Nanobody designs against DivK

The target is the polar-differentiation response regulator DivK from Bacteroidota, possibly a single domain of it.

Target sequence: MEYNWSEKNILIAEDVDVNYRFLEKILQDTGANILRVMDGKEAVDFCKKHDEVDLVLMDIQMPGMDGFEASKAIKSIRHDLPIIAQTAHAIEGGREKGLESGCDEYIVKPININKMYATIDKYFSPVA

Starting nanobody, numbered sequentially along the chain: QVQLAESGGGLVQAGGSLRLSCAASGRTFRIVGQGWFRQAPGKERDFVAGIIVDDGDTYYADSVKGRFTITRDNYKNTLYLQMDSLKPEDTAVYYCKGMVFDPKRKIISDVWGQGTLVTVSS

Here is the predicted structure of the unmutated complex.
């Protein structure tokens, strides 16, 4: 794998352990430090306390979860913190909902691993 | 390409037991993880139990810990859920989910079964 994110901290908001473990395994070869919370409220609280978070992967499909509201709350505290949403389907009115949610990118399942890496790397590498 | 088929649902008295099966069929993709989810009428689909195929690690929702046991027969490509000490609150349609890896395309997809109804009477 060509990515080296050993100085980066990625926060994953994911309540299902099996899903989290696969995301962790997918990112393992990059050297990134992986941090986990289990819902949107925990994600907001974590970002309030921890300025070392470099990027958030937010699972929008968590039950009882207001991931879009959590993303807006995080952006109100950390305007420049990248938030990548994971969703089961293309977002209807996606441009408009994206602007309101505060998410910077969307990854639509099924997850293409190489595309996920490239999406994250946009925020970890300066544009040339 | 991967198909999942649940069986073993039915009606059972509170305190009883059921064993659900989820048989996987189809071509050549790798199932890398599986789980059980349930959906009660008017509610969202909730996680019940999961298993990582490669290392066998298992995970359970708090509401079923100690009562439900997930296992997998890797040779038969079959997932099981042993449900003991059943409560009326466990009444739901139970769904098998597979996380399927396509190594050629580097894609991870979710595949769902059709569901099997479990009814727990008081």

None of these binders has been made or assayed, and every structure and binding effect is a computed prediction.

1. The first candidate puts lysine in place of the binder's Gly33 (CDR1), leucine in place of Tyr59 (CDR2) and Met99 (CDR3), and arginine in place of Lys106 (CDR3). Gly33 has no steady contact. Tyr59 lies against target Asp17, Val18 and Arg21 and hydrogen-bonds to Arg21, Met99 meets target Phe22, and Lys106 forms a backbone hydrogen bond with target Ile113. These mutations likely make a looser binder than the starting design, which remains the running best. No reliable complex emerges. Losing the tyrosine's contacts or crowding position 33 could be responsible, but the four effects cannot be separated.

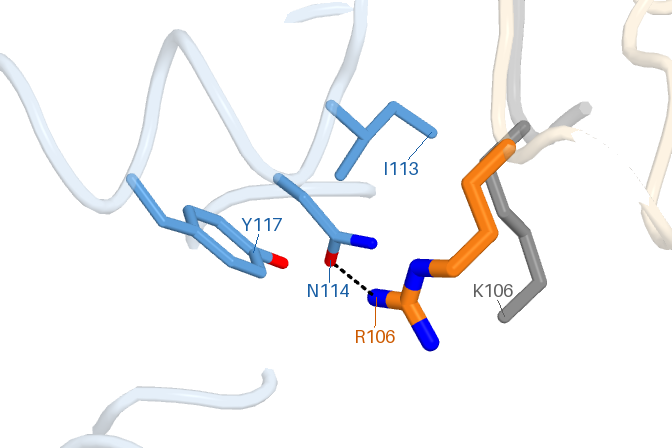
Arginine in place of binder Lys106, near target Ile113, Asn114 and Tyr117, with the old side chain gray, the new one orange and target residues blue. Throughout, dashed lines are the polar contacts of just the one model drawn; some don't hold up in repeat predictions, and the text doesn't count them.

2. Proline goes in place of the binder's Lys97, which hydrogen-bonds to target Asn19 from the base of CDR3. This candidate is predicted to bind more loosely and is set aside. Its placement on the target is uncertain. Proline cannot donate that hydrogen bond and may also distort the strand leading into the loop.

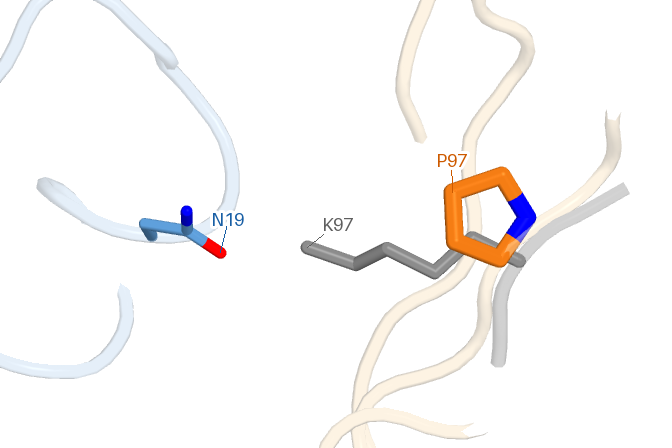
Proline in place of binder Lys97, near target Asn19.

3. Glutamate goes in place of the binder's Asp57, a CDR2 residue salt-bridged to target Arg21. In the calculations, binding is essentially unchanged, so aspartate stays. Glu57 keeps the bridge, suggesting that either acid can serve. Elsewhere, binder Met99 gains contact with target Val18 and Asn19, while binder Asp55 loses its bridge to target Lys25.

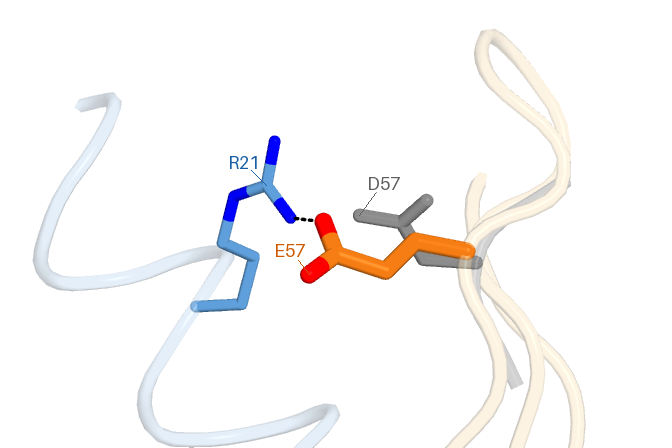
Glutamate in place of binder Asp57, near target Arg21.

4. Phenylalanine goes in place of the binder's Val32, a CDR1 residue that touches only target Phe22. The change is predicted to boost binding greatly, and this candidate becomes the running best. Phe32 reaches target Val18, Arg21 and Phe22, probably because a broad ring covers helix surface that valine cannot span. Binder Met99 gains target Asn19, and binder Ile108 trades packing on target Ile113 for Ile111. The gain comes despite binder Phe47 leaving target Val16 and binder Asp55 losing target Lys25.

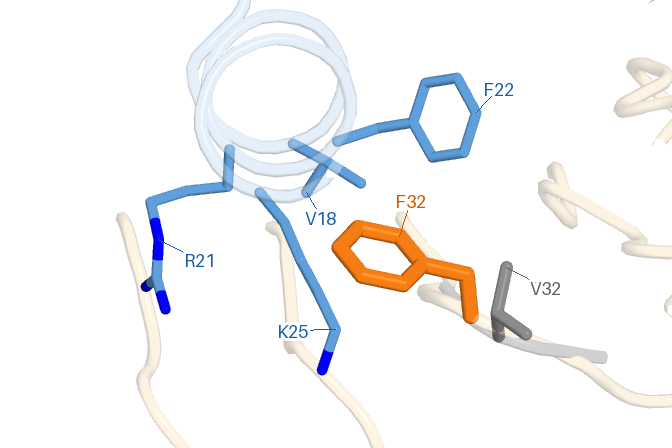
Phenylalanine in place of binder Val32, near target Val18, Arg21, Phe22 and Lys25.

5. Valine goes in place of the binder's Ile52 (CDR2), and leucine in place of both Met99 and Lys106. Ile52 rests on target Val18 and Arg21, and Met99 on Val18, Asn19 and Phe22. Lys106 touches target Asn114 alongside its backbone bond to Ile113. The combination likely makes a tighter binder, and all three mutations carry forward. Val52 keeps Arg21, Leu99 keeps Val18 and Phe22, and Leu106 keeps the backbone bond. The contacts only shrink, so they do not explain the gain, and no single mutation can be credited.

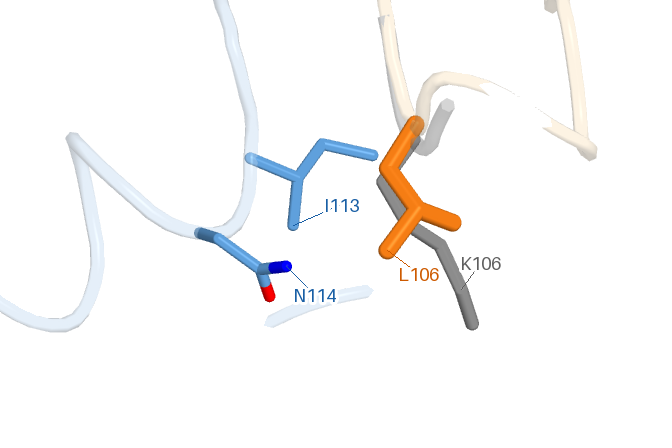
Leucine in place of binder Lys106, near target Ile113 and Asn114.

6. This candidate has leucine in place of the binder's Gly33 and Arg105, valine in place of Leu99, and tyrosine in place of Leu106. Gly33 grazes target Val18, and Arg105 grazes Asn112. Leu99 sits against target Val18 and Phe22, while Leu106 holds the backbone bond to Ile113. Predicted binding is much looser, and the running best stands. The model finds no dependable binding arrangement. As in candidate 1, a bulky residue replaces Gly33, hinting at little room there, though other mutations accompany it both times.

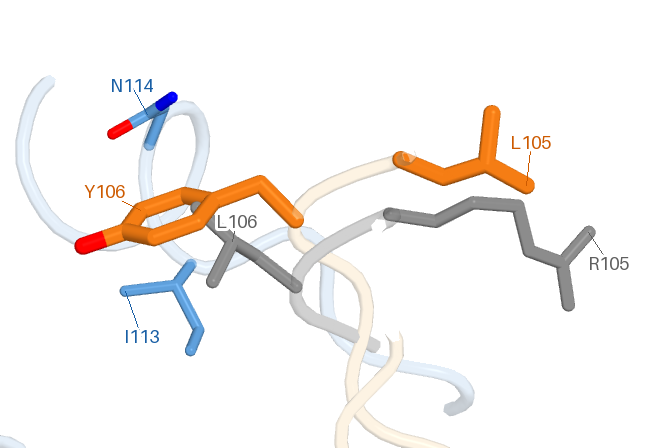
Tyrosine in place of binder Leu106 and leucine in place of Arg105, near target Ile113 and Asn114.

7. Leucine goes in place of the binder's Phe32, which in the running best covers target Val18, Arg21, Phe22 and Lys25. The calculations show binding weakened sharply, so phenylalanine stays. Leu32 touches only Phe22, as valine did, and binder Ile108 shifts its packing from target Ile111 back to Ile113. Hydrophobicity alone seems insufficient at position 32, where the ring's breadth probably matters.

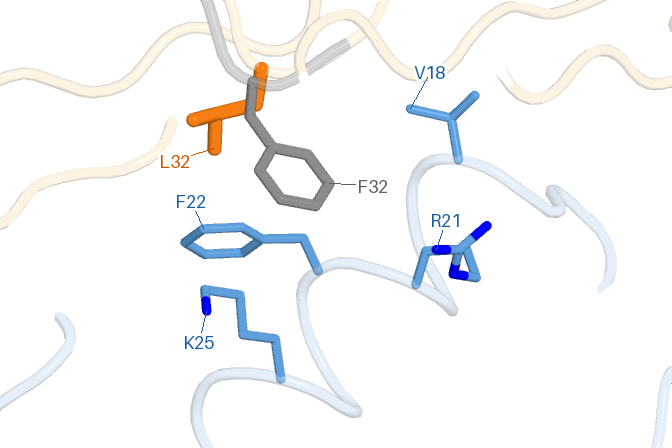
Leucine in place of binder Phe32, near target Val18, Arg21, Phe22 and Lys25.

8. The binder receives glutamate in place of Asp54, phenylalanine in place of Tyr59, tyrosine in place of Leu99, and asparagine in place of Ile107. Asp54 just reaches target Lys25, and Tyr59 lies against Asp17 and Arg21, hydrogen-bonding to the latter. Leu99 meets target Val18 and Phe22, and Ile107 rests on Pro110. Swapped into the running best, these changes are expected to impair binding, and none is kept. Glu54 gains a salt bridge to Lys25, and binder Arg105 a backbone hydrogen bond to target Asn112. However, Phe59 lacks the hydrogen-bonding hydroxyl, Tyr99 loses Phe22, Asn107 only skims the target loop, and binder Ile108 stops packing on target Ile111. Those losses plausibly outweigh the gains.

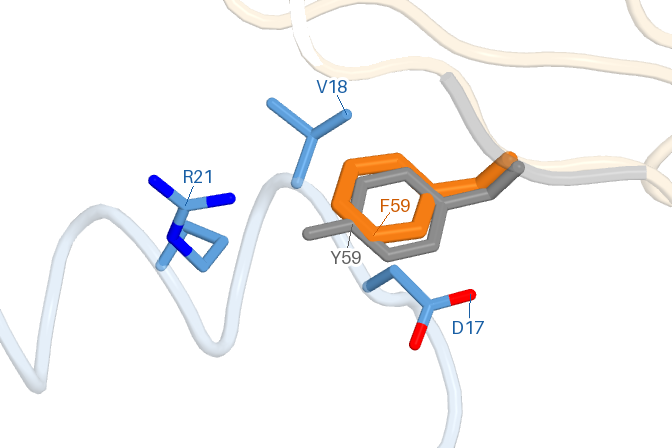
Phenylalanine in place of binder Tyr59, near target Asp17, Val18 and Arg21.

9. Next come leucine in place of the binder's Phe29, glutamate in place of Asp54, valine in place of Phe101, and alanine in place of Ile108. Phe29 has no steady contact, Asp54 brushes target Lys25, and Phe101 leans on target Ile113. Ile108 touches target Phe22 and Ile111 and forms a backbone hydrogen bond with Ile111. This set likely tightens binding and becomes the running best. Leu29 makes no steady contact either, but the longer Glu54 bridges to Lys25. Val101 meets Phe22, and Ala108 keeps both Phe22 and the backbone bond. Binder Leu106 now packs against Ile113, and binder Leu99 against target Asn19. Smaller side chains may let CDR3 settle better, though no mutation is isolated.

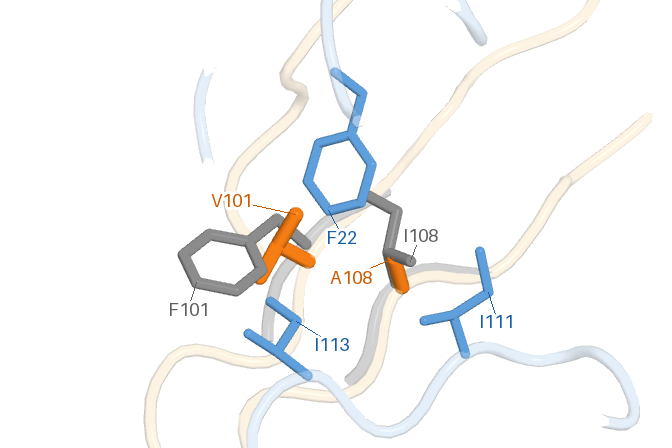
Alanine in place of binder Ile108 and valine in place of Phe101, near target Phe22, Ile111 and Ile113.

10. Isoleucine goes in place of the binder's Asp55, glutamate in place of Asp57, and phenylalanine in place of Leu99. Both aspartates form salt bridges with target Arg21, and Leu99 contacts target Val18, Asn19 and Phe22. The candidate is modelled as binding more loosely and is dropped. Glu57 retains its bridge, but uncharged Ile55 hardly reaches Arg21, and Phe99 loses Val18. Either loss could account for the result, despite a new contact between binder Ser109 and target Pro110.

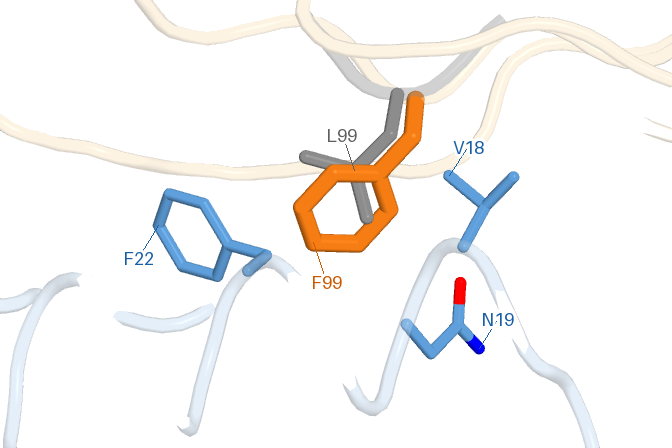
Phenylalanine in place of binder Leu99, near target Val18, Asn19 and Phe22.

11. Proline goes in place of the binder's Ser109, a CDR3 residue in slight contact with target Pro110. Computed binding is far weaker, so serine stays. The new proline lies against target Lys109 and Pro110, but its neighbors rearrange. Binder Arg105 takes over the backbone bond and packing with target Ile113 from Leu106, which moves to target Asn112, and binder Ile107 loses Pro110. Proline's constrained backbone appears to push CDR3 out of register.

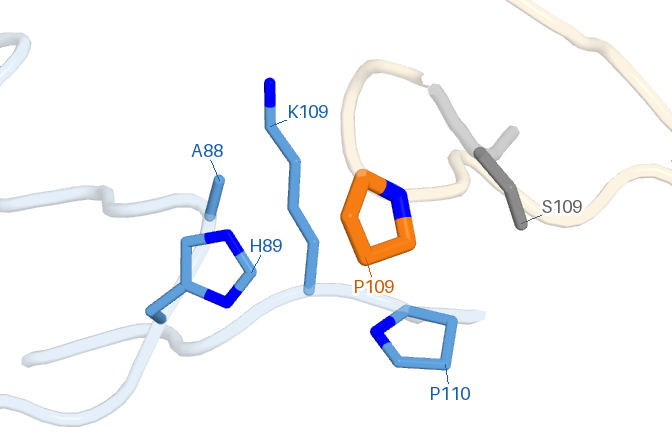
Proline in place of binder Ser109, near target Ala88, His89, Lys109 and Pro110.

12. Glutamate again goes in place of the binder's Asp57, still salt-bridged to target Arg21 in the running best. The change is not expected to alter binding appreciably and is not adopted. This time Glu57 only grazes Arg21, and binder Leu99 loses target Asn19. This bridge may be dispensable while binder Asp55 and Tyr59 still engage the arginine.

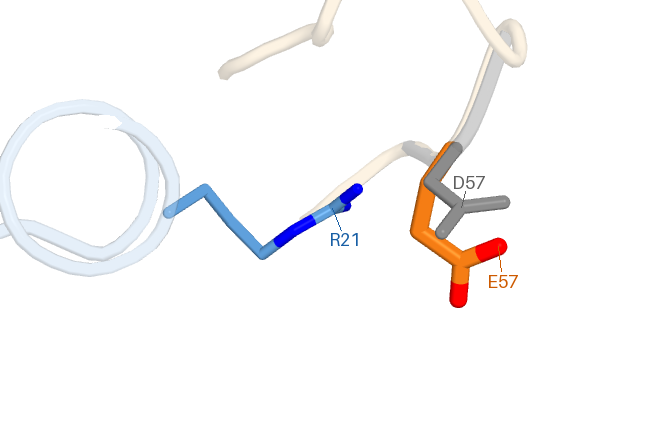
Glutamate in place of binder Asp57, near target Arg21.

13. The binder takes isoleucine in place of Arg30, glutamate in place of Gln34, and threonine in place of Arg105. Neither arginine has a steady contact, and Gln34, in CDR1, only brushes target Val18. The candidate is likely neither tighter nor looser, and the running best is retained. Ile30 and Thr105 also make no lasting contact, and Glu34 remains marginal, which probably explains the indifference.

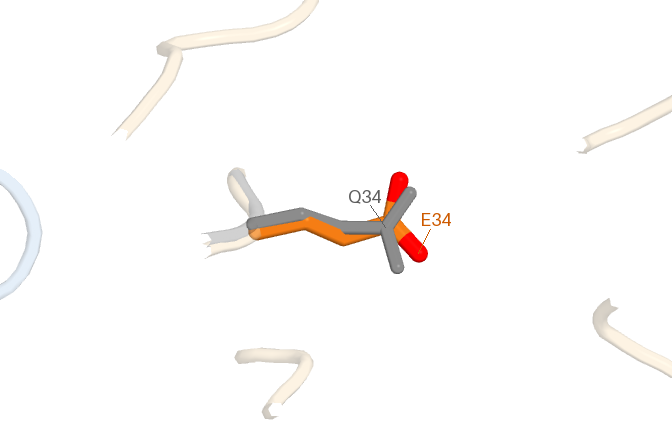
Glutamate in place of binder Gln34, with no target residue near enough to draw.

14. Glutamate in place of the binder's Gln34, at the edge of target Val18, now appears alone. It is predicted to bind much like the running best, so glutamine stays. Glu34 has the same faint contact, and its charge apparently finds no partner on the target.

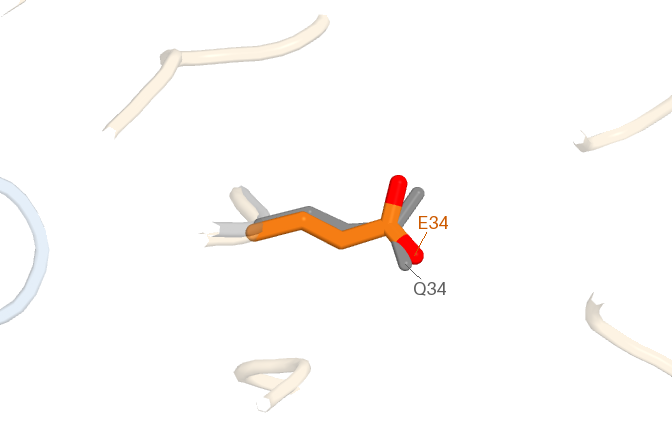
Glutamate in place of binder Gln34, without any target residue in drawing range.

15. Glycine goes in place of the binder's Thr28, a CDR1 residue with no steady target contact. Computed binding is about the same, and threonine stays. Gly28 also remains off the interface, so removing the side chain presumably costs little.

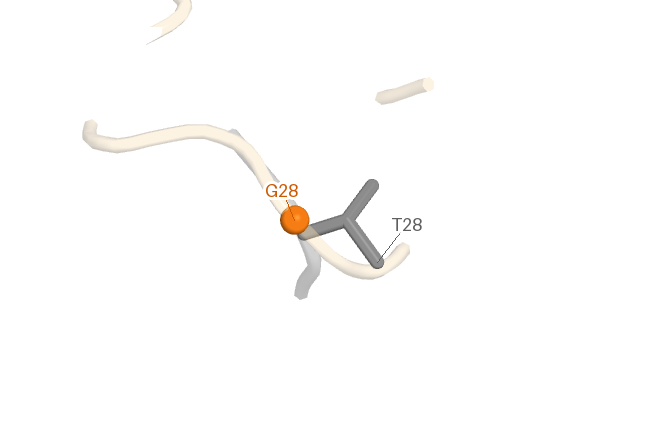
Glycine in place of binder Thr28, with no target residue close enough to show.

The best design overall is candidate 9, which carries Leu29, Phe32, Val52, Glu54, Leu99, Val101, Leu106 and Ala108. It has a confidently modelled interface and is predicted to bind far more tightly than the starting nanobody.

Final sequence: QVQLAESGGGLVQAGGSLRLSCAASGRTLRIFGQGWFRQAPGKERDFVAGIVVEDGDTYYADSVKGRFTITRDNYKNTLYLQMDSLKPEDTAVYYCKGLVVDPKRLIASDVWGQGTLVTVSS

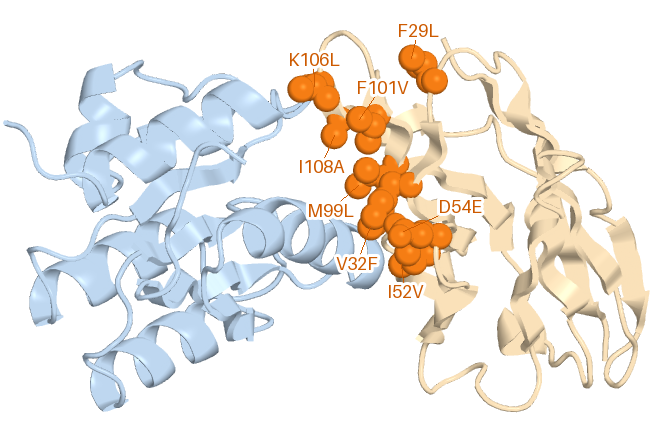
The final complex, with the target pale blue, the binder pale orange and side chains that differ from the start as orange spheres.

The predictions favor a binder that covers the target helix bearing Val18, Arg21, Phe22 and Lys25. The clearest preference is a broad aromatic ring at binder position 32, where phenylalanine far outperforms valine and leucine. Acids at binder positions 54, 55 and 57 complement target Lys25 and Arg21, while Tyr59 adds packing and a hydrogen bond to the arginine. Modest aliphatic side chains at binder positions 99, 101 and 108 gather around target Phe22, although their support comes from combined mutations. CDR3 also grips the target stretch from Pro110 to Ile113, through backbone bonds from Leu106 and Ala108 and nonpolar packing by Leu106 and Ile107.

The predictions disfavor proline at binder positions 97 and 109. More tentatively, they argue against bulk at 33, aromatic rings at 99, a polar residue at 107, and giving up Tyr59 or the charge at 55. The mutations tried at binder positions 28, 30, 34 and 57, and threonine at 105, offer no predicted advantage.